# Designing a minibinder for a HicB-like antitoxin

The target was a bacterial protein containing a HicB-like antitoxin domain. The site lay along one helix and the loops beside it.

Target sequence: MPKSPTGFSLAIEYFREEDGRWLADIAALPGVTAYGRTRKQATAAVQALALRLIADRLEHGETVPGPMNVSFIAA

Starting binder, 88 residues: MPRRRRRRSETEELIDQIRALEKKMKKILKNMPPEVVEMLIQIVESMIKEDDDPELKKALEEFKKTLEEVLEELIKKEKKKKKKKKKS

The predicted pose of the binder on its target:
Amino acid sequence: MPKSPTGFSLAIEYFREEDGRWLADIAALPGVTAYGRTRKQATAAVQALALRLIADRLEHGETVPGPMNVSFIAA
Amino acid sequence: MPRRRRRRSETEELIDQIRALEKKMKKILKNMPPEVVEMLIQIVESMIKEDDDPELKKALEEFKKTLEEVLEELIKKEKKKKKKKKKS
Repeated sequence: MPKSPTGFSLAIEYFREEDGRWLADIAALPGVTAYGRTRKQATAAVQALALRLIADRLEHGETVPGPMNVSFIAA
Repeated sequence: MPRRRRRRSETEELIDQIRALEKKMKKILKNMPPEVVEMLIQIVESMIKEDDDPELKKALEEFKKTLEEVLEELIKKEKKKKKKKKKS
């Protein structure tokens, strides 16, 4: 197996909206935010959205965030 | 294709989206650098760790397995390009 970056993870931040919904946000993937009636549902929604975003970017020939984004910034 | 309009949970819709993404990614990633596929595997591993729902975890684990298959194919392609001899 080739060399893998270590320590990469997607941290989810949670916020409670005034209407009682949960908001889940993945800061490492800008714009990846989802609602759910429970924290668990918000988690599942934001995870699926993250994968959808990555697939869309790859399909359009764009770089994905994460380790590649960090490399571009450091270079 | 017939329209199937049933009440489905949000989780069932998310699982359907993950499975569709798995198929799309399998095709897209065949032409990507292995580093991109490695990054995706790590992202999915992180998502599996964060997830409570067993059906969603199963869909993510299957996605991870598909990414690992793509990675193996990309590595095999690079090894074949390095070999100039006909040996097999």

All structures and binding effects here came from computation, with nothing measured. Each mutant was built on the best design so far, called the incumbent. Edited residues are always the binder's.

## 1. Leu29 and Ser46

The first mutant had tyrosine in place of Leu29, which grazed target Leu58, and lysine in place of Ser46, which hydrogen-bonded to the backbone of target Leu10. Introducing them brought a predicted decline in binding. No reliable pose emerged, though lysine's charge may have suited that backbone poorly.

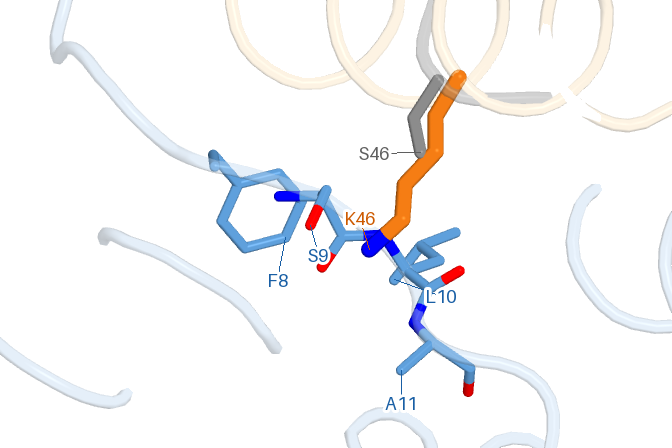
Lys46 overlaid on the earlier pose near target Phe8 to Ala11, with the old side chain gray, the new one orange and target residues blue. Each close-up shows one of several predicted models, with close polar atoms joined by dashes; the text counts only contacts that most of the models share.

## 2. Met32, Gln42, Met47 and Ile75

Tyrosine went in place of Met32 and Ile75, lysine in place of Gln42, and serine in place of Met47. Met32 had rested on target Leu58, Gln42 had brushed Phe8, Met47 had met Gln47 and Leu51, and Ile75 had no stable partner. The mutant was computed to be affinity-lowering. Its pose was uncertain, but serine plausibly left a hydrophobic space unfilled.

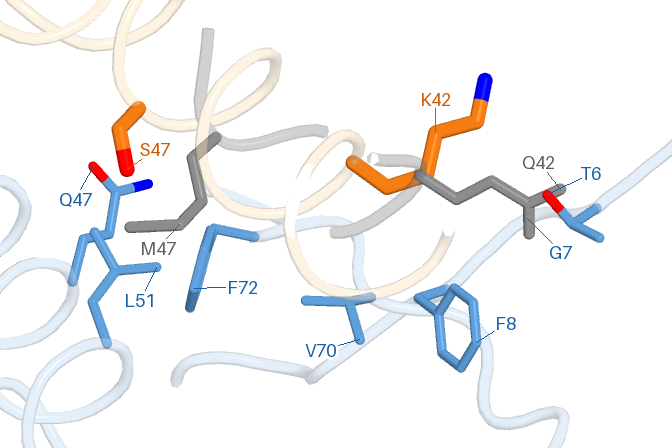
Ser47 and Lys42 with target Phe8, Gln47 and Leu51.

## 3. Glu38

Isoleucine in place of Glu38, which had no lasting target contact, appeared to leave predicted binding about the same. The mutant could not be placed confidently, leaving the result doubtful, and the incumbent stayed.

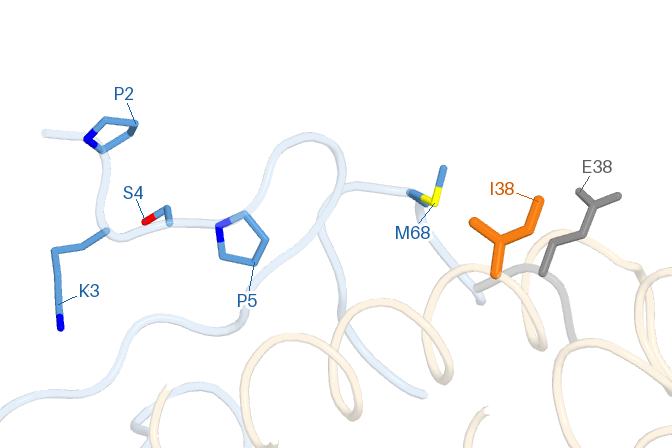
Ile38 with target Pro2 to Pro5 and Met68.

## 4. Gln17 and Asp52

Next came leucine in place of Gln17, which skimmed target Ala48, and asparagine in place of Asp52, which formed a salt bridge with target Lys40. Relative to the incumbent, predicted affinity was lowered. There was no dependable pose, but losing the charge that paired with Lys40 was a possible cause.

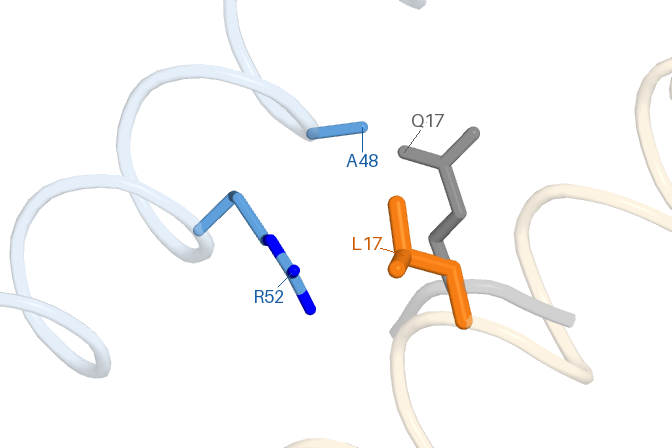
Leu17 overlaid on the earlier pose near target Ala48 and Arg52.

## 5. Gln42, Leu60 and Phe63

This mutant had tyrosine in place of Gln42 and Leu60, and leucine in place of Phe63. Gln42 had brushed target Phe8, Leu60 had grazed Gln47 and Leu51, and Phe63 had leaned on Leu51. According to the prediction, it held the target no better or worse. An uncertain pose made this weak evidence of tolerance, and the edits were dropped.

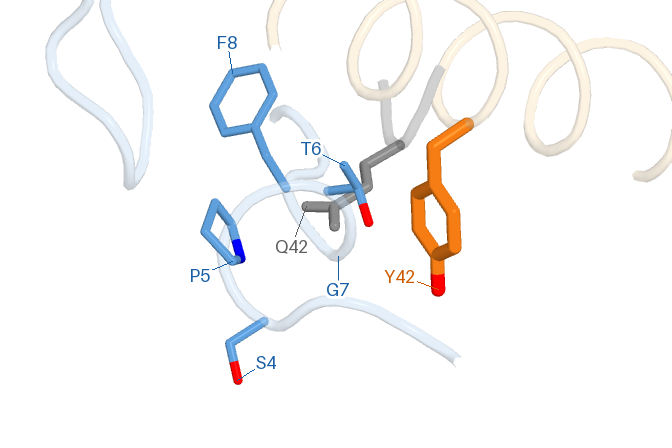
Tyr42 with target Ser4 to Phe8.

## 6. Lys24 and Gln42

Arginine went in place of Lys24, salt-bridged to target Glu59, and glutamate in place of Gln42, at the edge of target Phe8. Introducing them gave a predicted improvement in binding, and the mutant became the incumbent.

Arg24 lay against target Ala55 and bridged both Asp56 and Glu59, while Glu42 had no steady partner. Binder Ile18, Ile28 and Glu50 gained contacts with target Ala48, Ala55 and Ala11, respectively. Arginine's broad charged group probably suited the paired acids, although the edit was never tested alone.

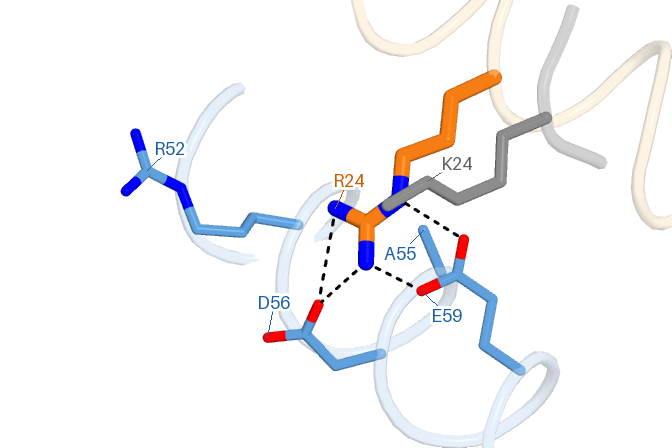
Arg24 with target Ala55, Asp56 and Glu59.

## 7. Glu10, Glu45, Asp53 and Leu56

The edits were arginine in place of Glu10, glycine in place of Glu45, histidine in place of Asp53 and asparagine in place of Leu56. Glu10 had grazed target Gln41, Glu45 had no stable partner, Asp53 had touched Lys40, and Leu56 had covered Thr43 and Ala44. The mutant was computed to be strongly affinity-lowering, with no trustworthy pose. Lost hydrophobic cover, one fewer acid near Lys40 or a helix loosened by glycine could each have contributed.

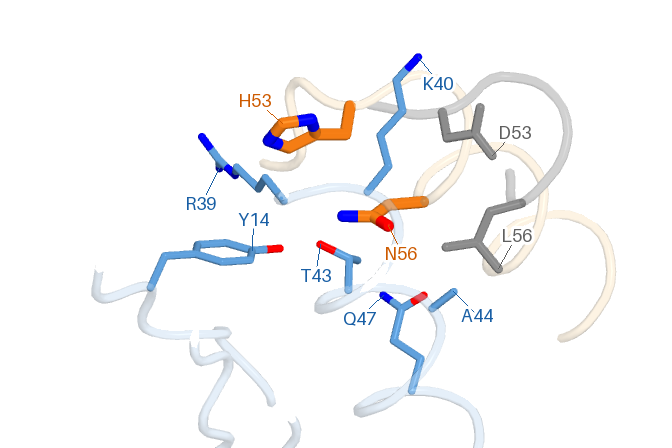
Asn56 and His53 overlaid on the earlier pose near target Lys40, Thr43 and Ala44.

## 8. Glu10, Met47 and Glu50

Threonine went in place of Glu10, phenylalanine in place of Met47, and glutamine in place of Glu50. Glu10 had skimmed target Gln41, Met47 had contacted Leu10, Gln47 and Leu51, and Glu50 had rested on Ala11 and Ile12. Together they appeared to improve predicted binding, and all three were kept.

Phe47 retained methionine's contacts, including a backbone hydrogen bond with target Gln47, and also reached Ile26 and Ala50. Thr10 settled on target Gln41, Gln50 kept Ile12, and binder Asp51 gained a hydrogen bond to target Gln47, while some hydrophobic contacts elsewhere lapsed. The ring may have filled the pocket better, but the credit could not be divided.

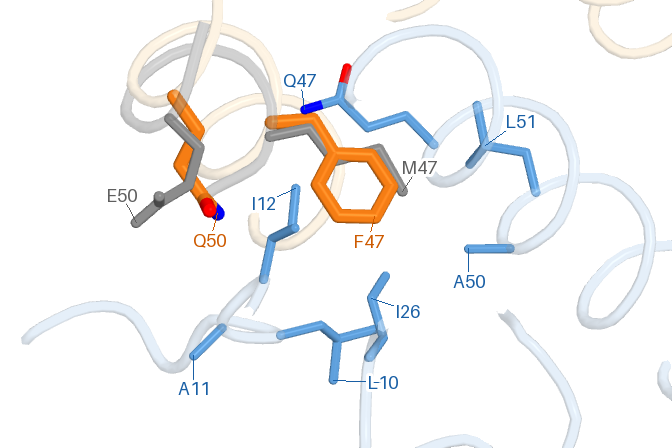
Phe47 and Gln50 with target Leu10, Ile12, Ile26, Gln47, Ala50 and Leu51.

## 9. Glu42

The sole edit was lysine in place of Glu42, which now lightly touched target Gly7 and Phe8. Predicted affinity was neither raised nor lowered, so glutamate stayed. Lysine made the same faint contacts, suggesting that charge mattered little there.

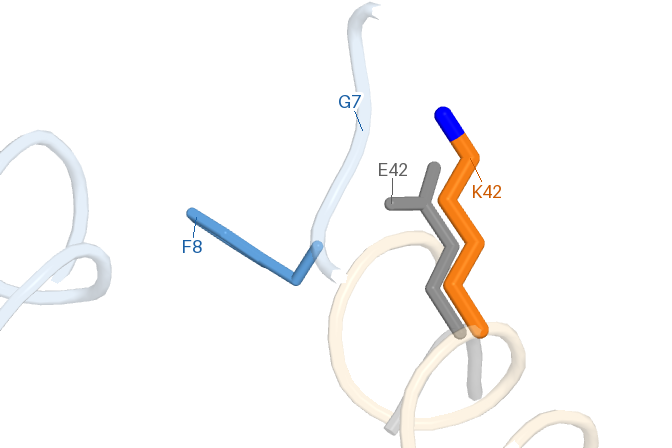
Lys42 with target Gly7 and Phe8.

## 10. Met25

Tryptophan went in place of Met25, which sat against target Ile54 and Ala55. According to the prediction, the binder became worse at holding the target. Trp25 kept both contacts and binder Met32 gained target Phe72, but binder Leu40 lost Ile54 and binder Asp51 lost its hydrogen bond. The bulky ring may have nudged the helices out of position.

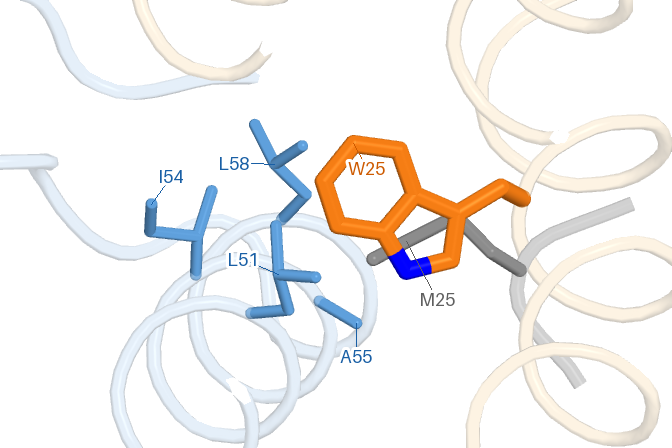
Trp25 with target Leu51, Ile54, Ala55 and Leu58.

## 11. Leu21, Arg24, Met25 and Asp51

This mutant had tyrosine in place of Leu21, phenylalanine in place of Arg24, aspartate in place of Met25 and threonine in place of Asp51. Leu21 had covered target Leu51 and Arg52, Arg24 had bridged Asp56 and Glu59, Met25 had met Ile54 and Ala55, and Asp51 had bonded to Gln47. Introducing them caused a steep predicted decline in binding, without a credible pose. Removing the salt bridges and putting an acid against hydrophobic surface were both likely costs.

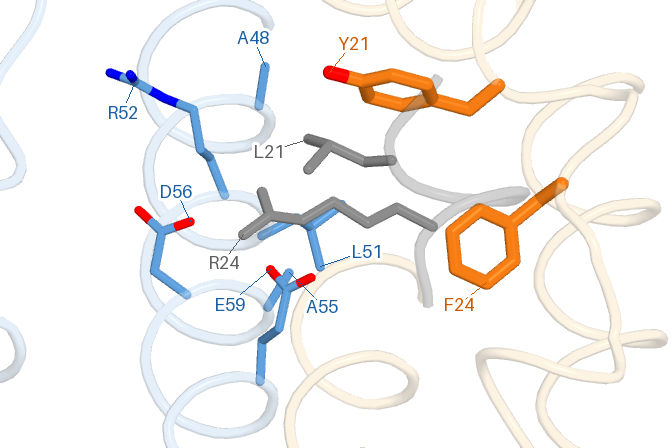
Tyr21 and Phe24 overlaid on the earlier pose near target Leu51, Arg52, Asp56 and Glu59.

## 12. Ile28 and Phe47

Leucine went in place of Ile28, which contacted target Ala55, Leu58 and Glu59, and glutamate in place of Phe47, which filled the pocket between target Leu10 and Leu51. The mutant was computed to be sharply affinity-lowering. Its pose was unresolved, but burying a charge seemed a likelier cause than the conservative leucine edit.

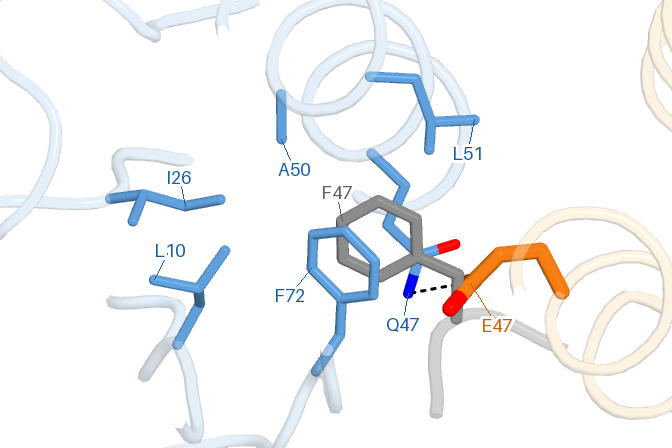
Glu47 with target Leu10, Ile26, Gln47, Ala50 and Leu51.

## 13. Leu14 and Asp51

The edits were methionine in place of Leu14, which lay on target Ala44 and Ala45, and serine in place of Asp51, hydrogen-bonded to target Gln47. They appeared to have little effect on predicted binding and were not kept. Met14 additionally reached target Ala48, Ser51 only grazed Gln47, and binder Ser46 lost its packing against target Ser9. These shifts were perhaps minor or offsetting.

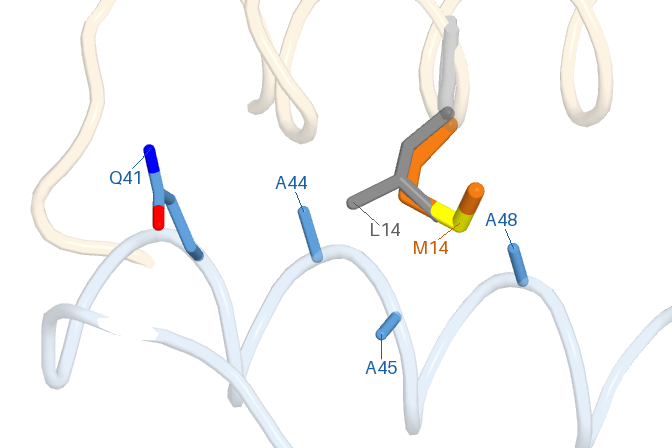
Met14 with target Ala44, Ala45 and Ala48.

## 14. Arg24, Glu42, Val44 and Phe63

Glycine went in place of Arg24, glutamine in place of Glu42, serine in place of Val44 and tyrosine in place of Phe63. Arg24 had bridged the target's paired acids, Glu42 had brushed Gly7 and Phe8, Val44 had grazed Leu51, and Phe63 had pressed on it. Relative to the incumbent, predicted affinity was greatly lowered. No pose was dependable, but glycine could form no salt bridge and may have weakened its helix.

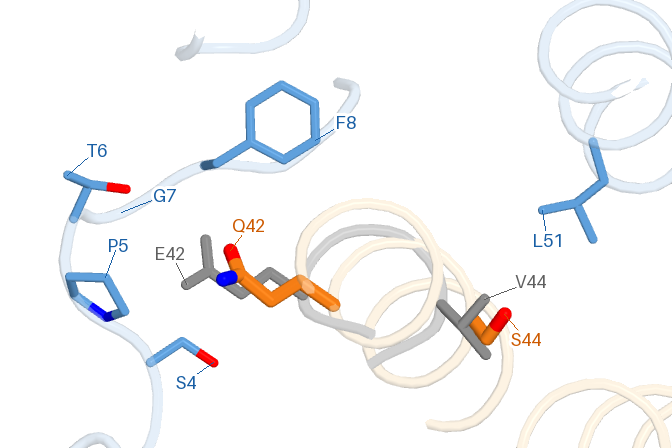
Gln42 and Ser44 with target Gly7, Phe8 and Leu51.

## 15. Thr11

Methionine went in place of Thr11, which scarcely reached target Gln41. According to the prediction, the binder became better at holding the target, and the edit was kept. Met11 lay across target Lys40, Gln41 and Ala44. This single edit accounted for the gain, probably because the longer side chain covered alanine and the nonpolar stems of its neighbors.

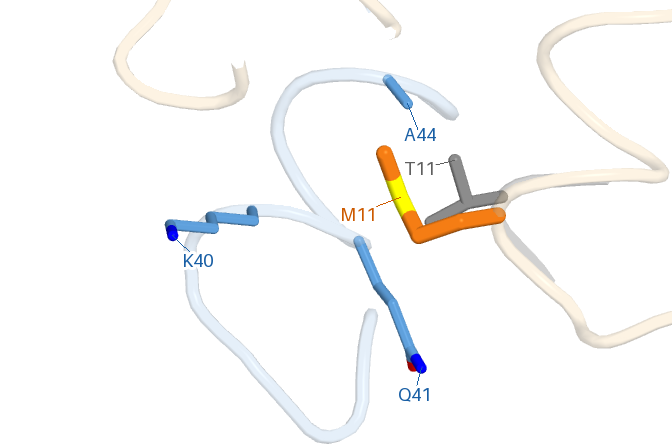
Met11 with target Lys40, Gln41 and Ala44.

## 16. Met32, Pro33, Ser46 and Leu56

This mutant had tyrosine in place of Met32, glycine in place of Pro33, glutamine in place of Ser46 and isoleucine in place of Leu56. Met32 had rested on target Leu58, Pro33 had no steady partner, Ser46 had bonded to Ser9, and Leu56 had touched Ala44. Introducing them gave a predicted improvement in binding and a new incumbent.

Tyr32 packed against target Leu58 and Phe72 and hydrogen-bonded to the Leu58 backbone, while Gln46 bonded to the backbone of target Phe8 and Leu10. Gly33 stayed free and Ile56 kept Ala44. Binder Met39 and Ile43 gained target Met68, though Ile18 lost Ala48 and Gln50 lost a bond to Ile12. The new backbone bonds plausibly helped, but no edit was isolated. Tyr32 had also appeared in mutant 2, suggesting that its companions or background explained that loss.

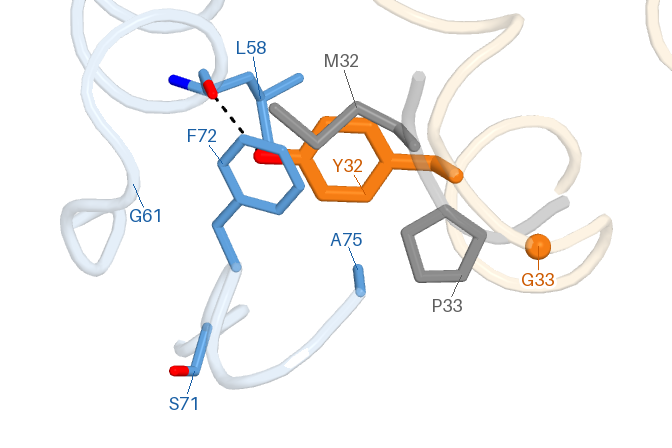
Tyr32 and Gly33 with target Leu58, Gly61 and Phe72.

## The final design and the target's preferences

Mutant 16 was the best overall, with a confidently modelled interface and far better predicted binding than the start.

Final sequence: MPRRRRRRSTMEELIDQIRALEKRMKKILKNYGPEVVEMLIEIVEQFIKQDDDPEIKKALEEFKKTLEEVLEELIKKEKKKKKKKKKS

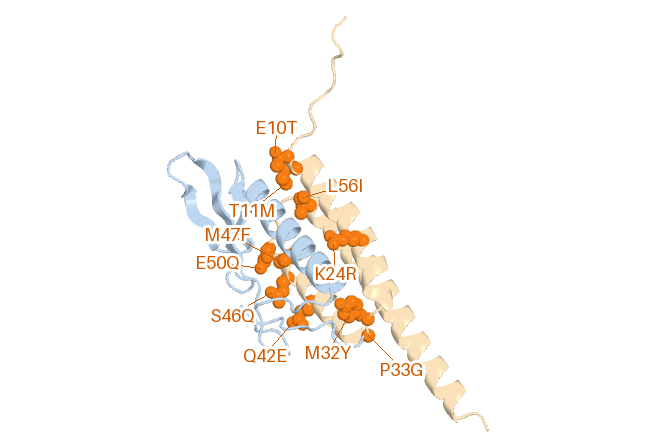
The final complex, target pale blue and binder pale orange, with side chains that differ from the start as orange spheres.

The predictions favored a hydrophobic stripe along the target helix, formed by binder Met11, Leu14, Leu21, Met25 and Ile28, with Ile56 and Phe63 alongside. A long, flexible side chain at position 11 was the only gain shown in isolation. The successful combinations had phenylalanine at 47 in the pocket by target Leu10 and Leu51, arginine at 24 facing target Asp56 and Glu59, and tyrosine at 32 and glutamine at 46 bonding to the target backbone. Position 42 accepted either charge when tested.

The predictions argued against tryptophan at 25. Less directly, since these edits came in groups, they disfavored small polar or acidic residues at 47, an acid at 25, a polar residue at 56 and loss of the positive charge at 24.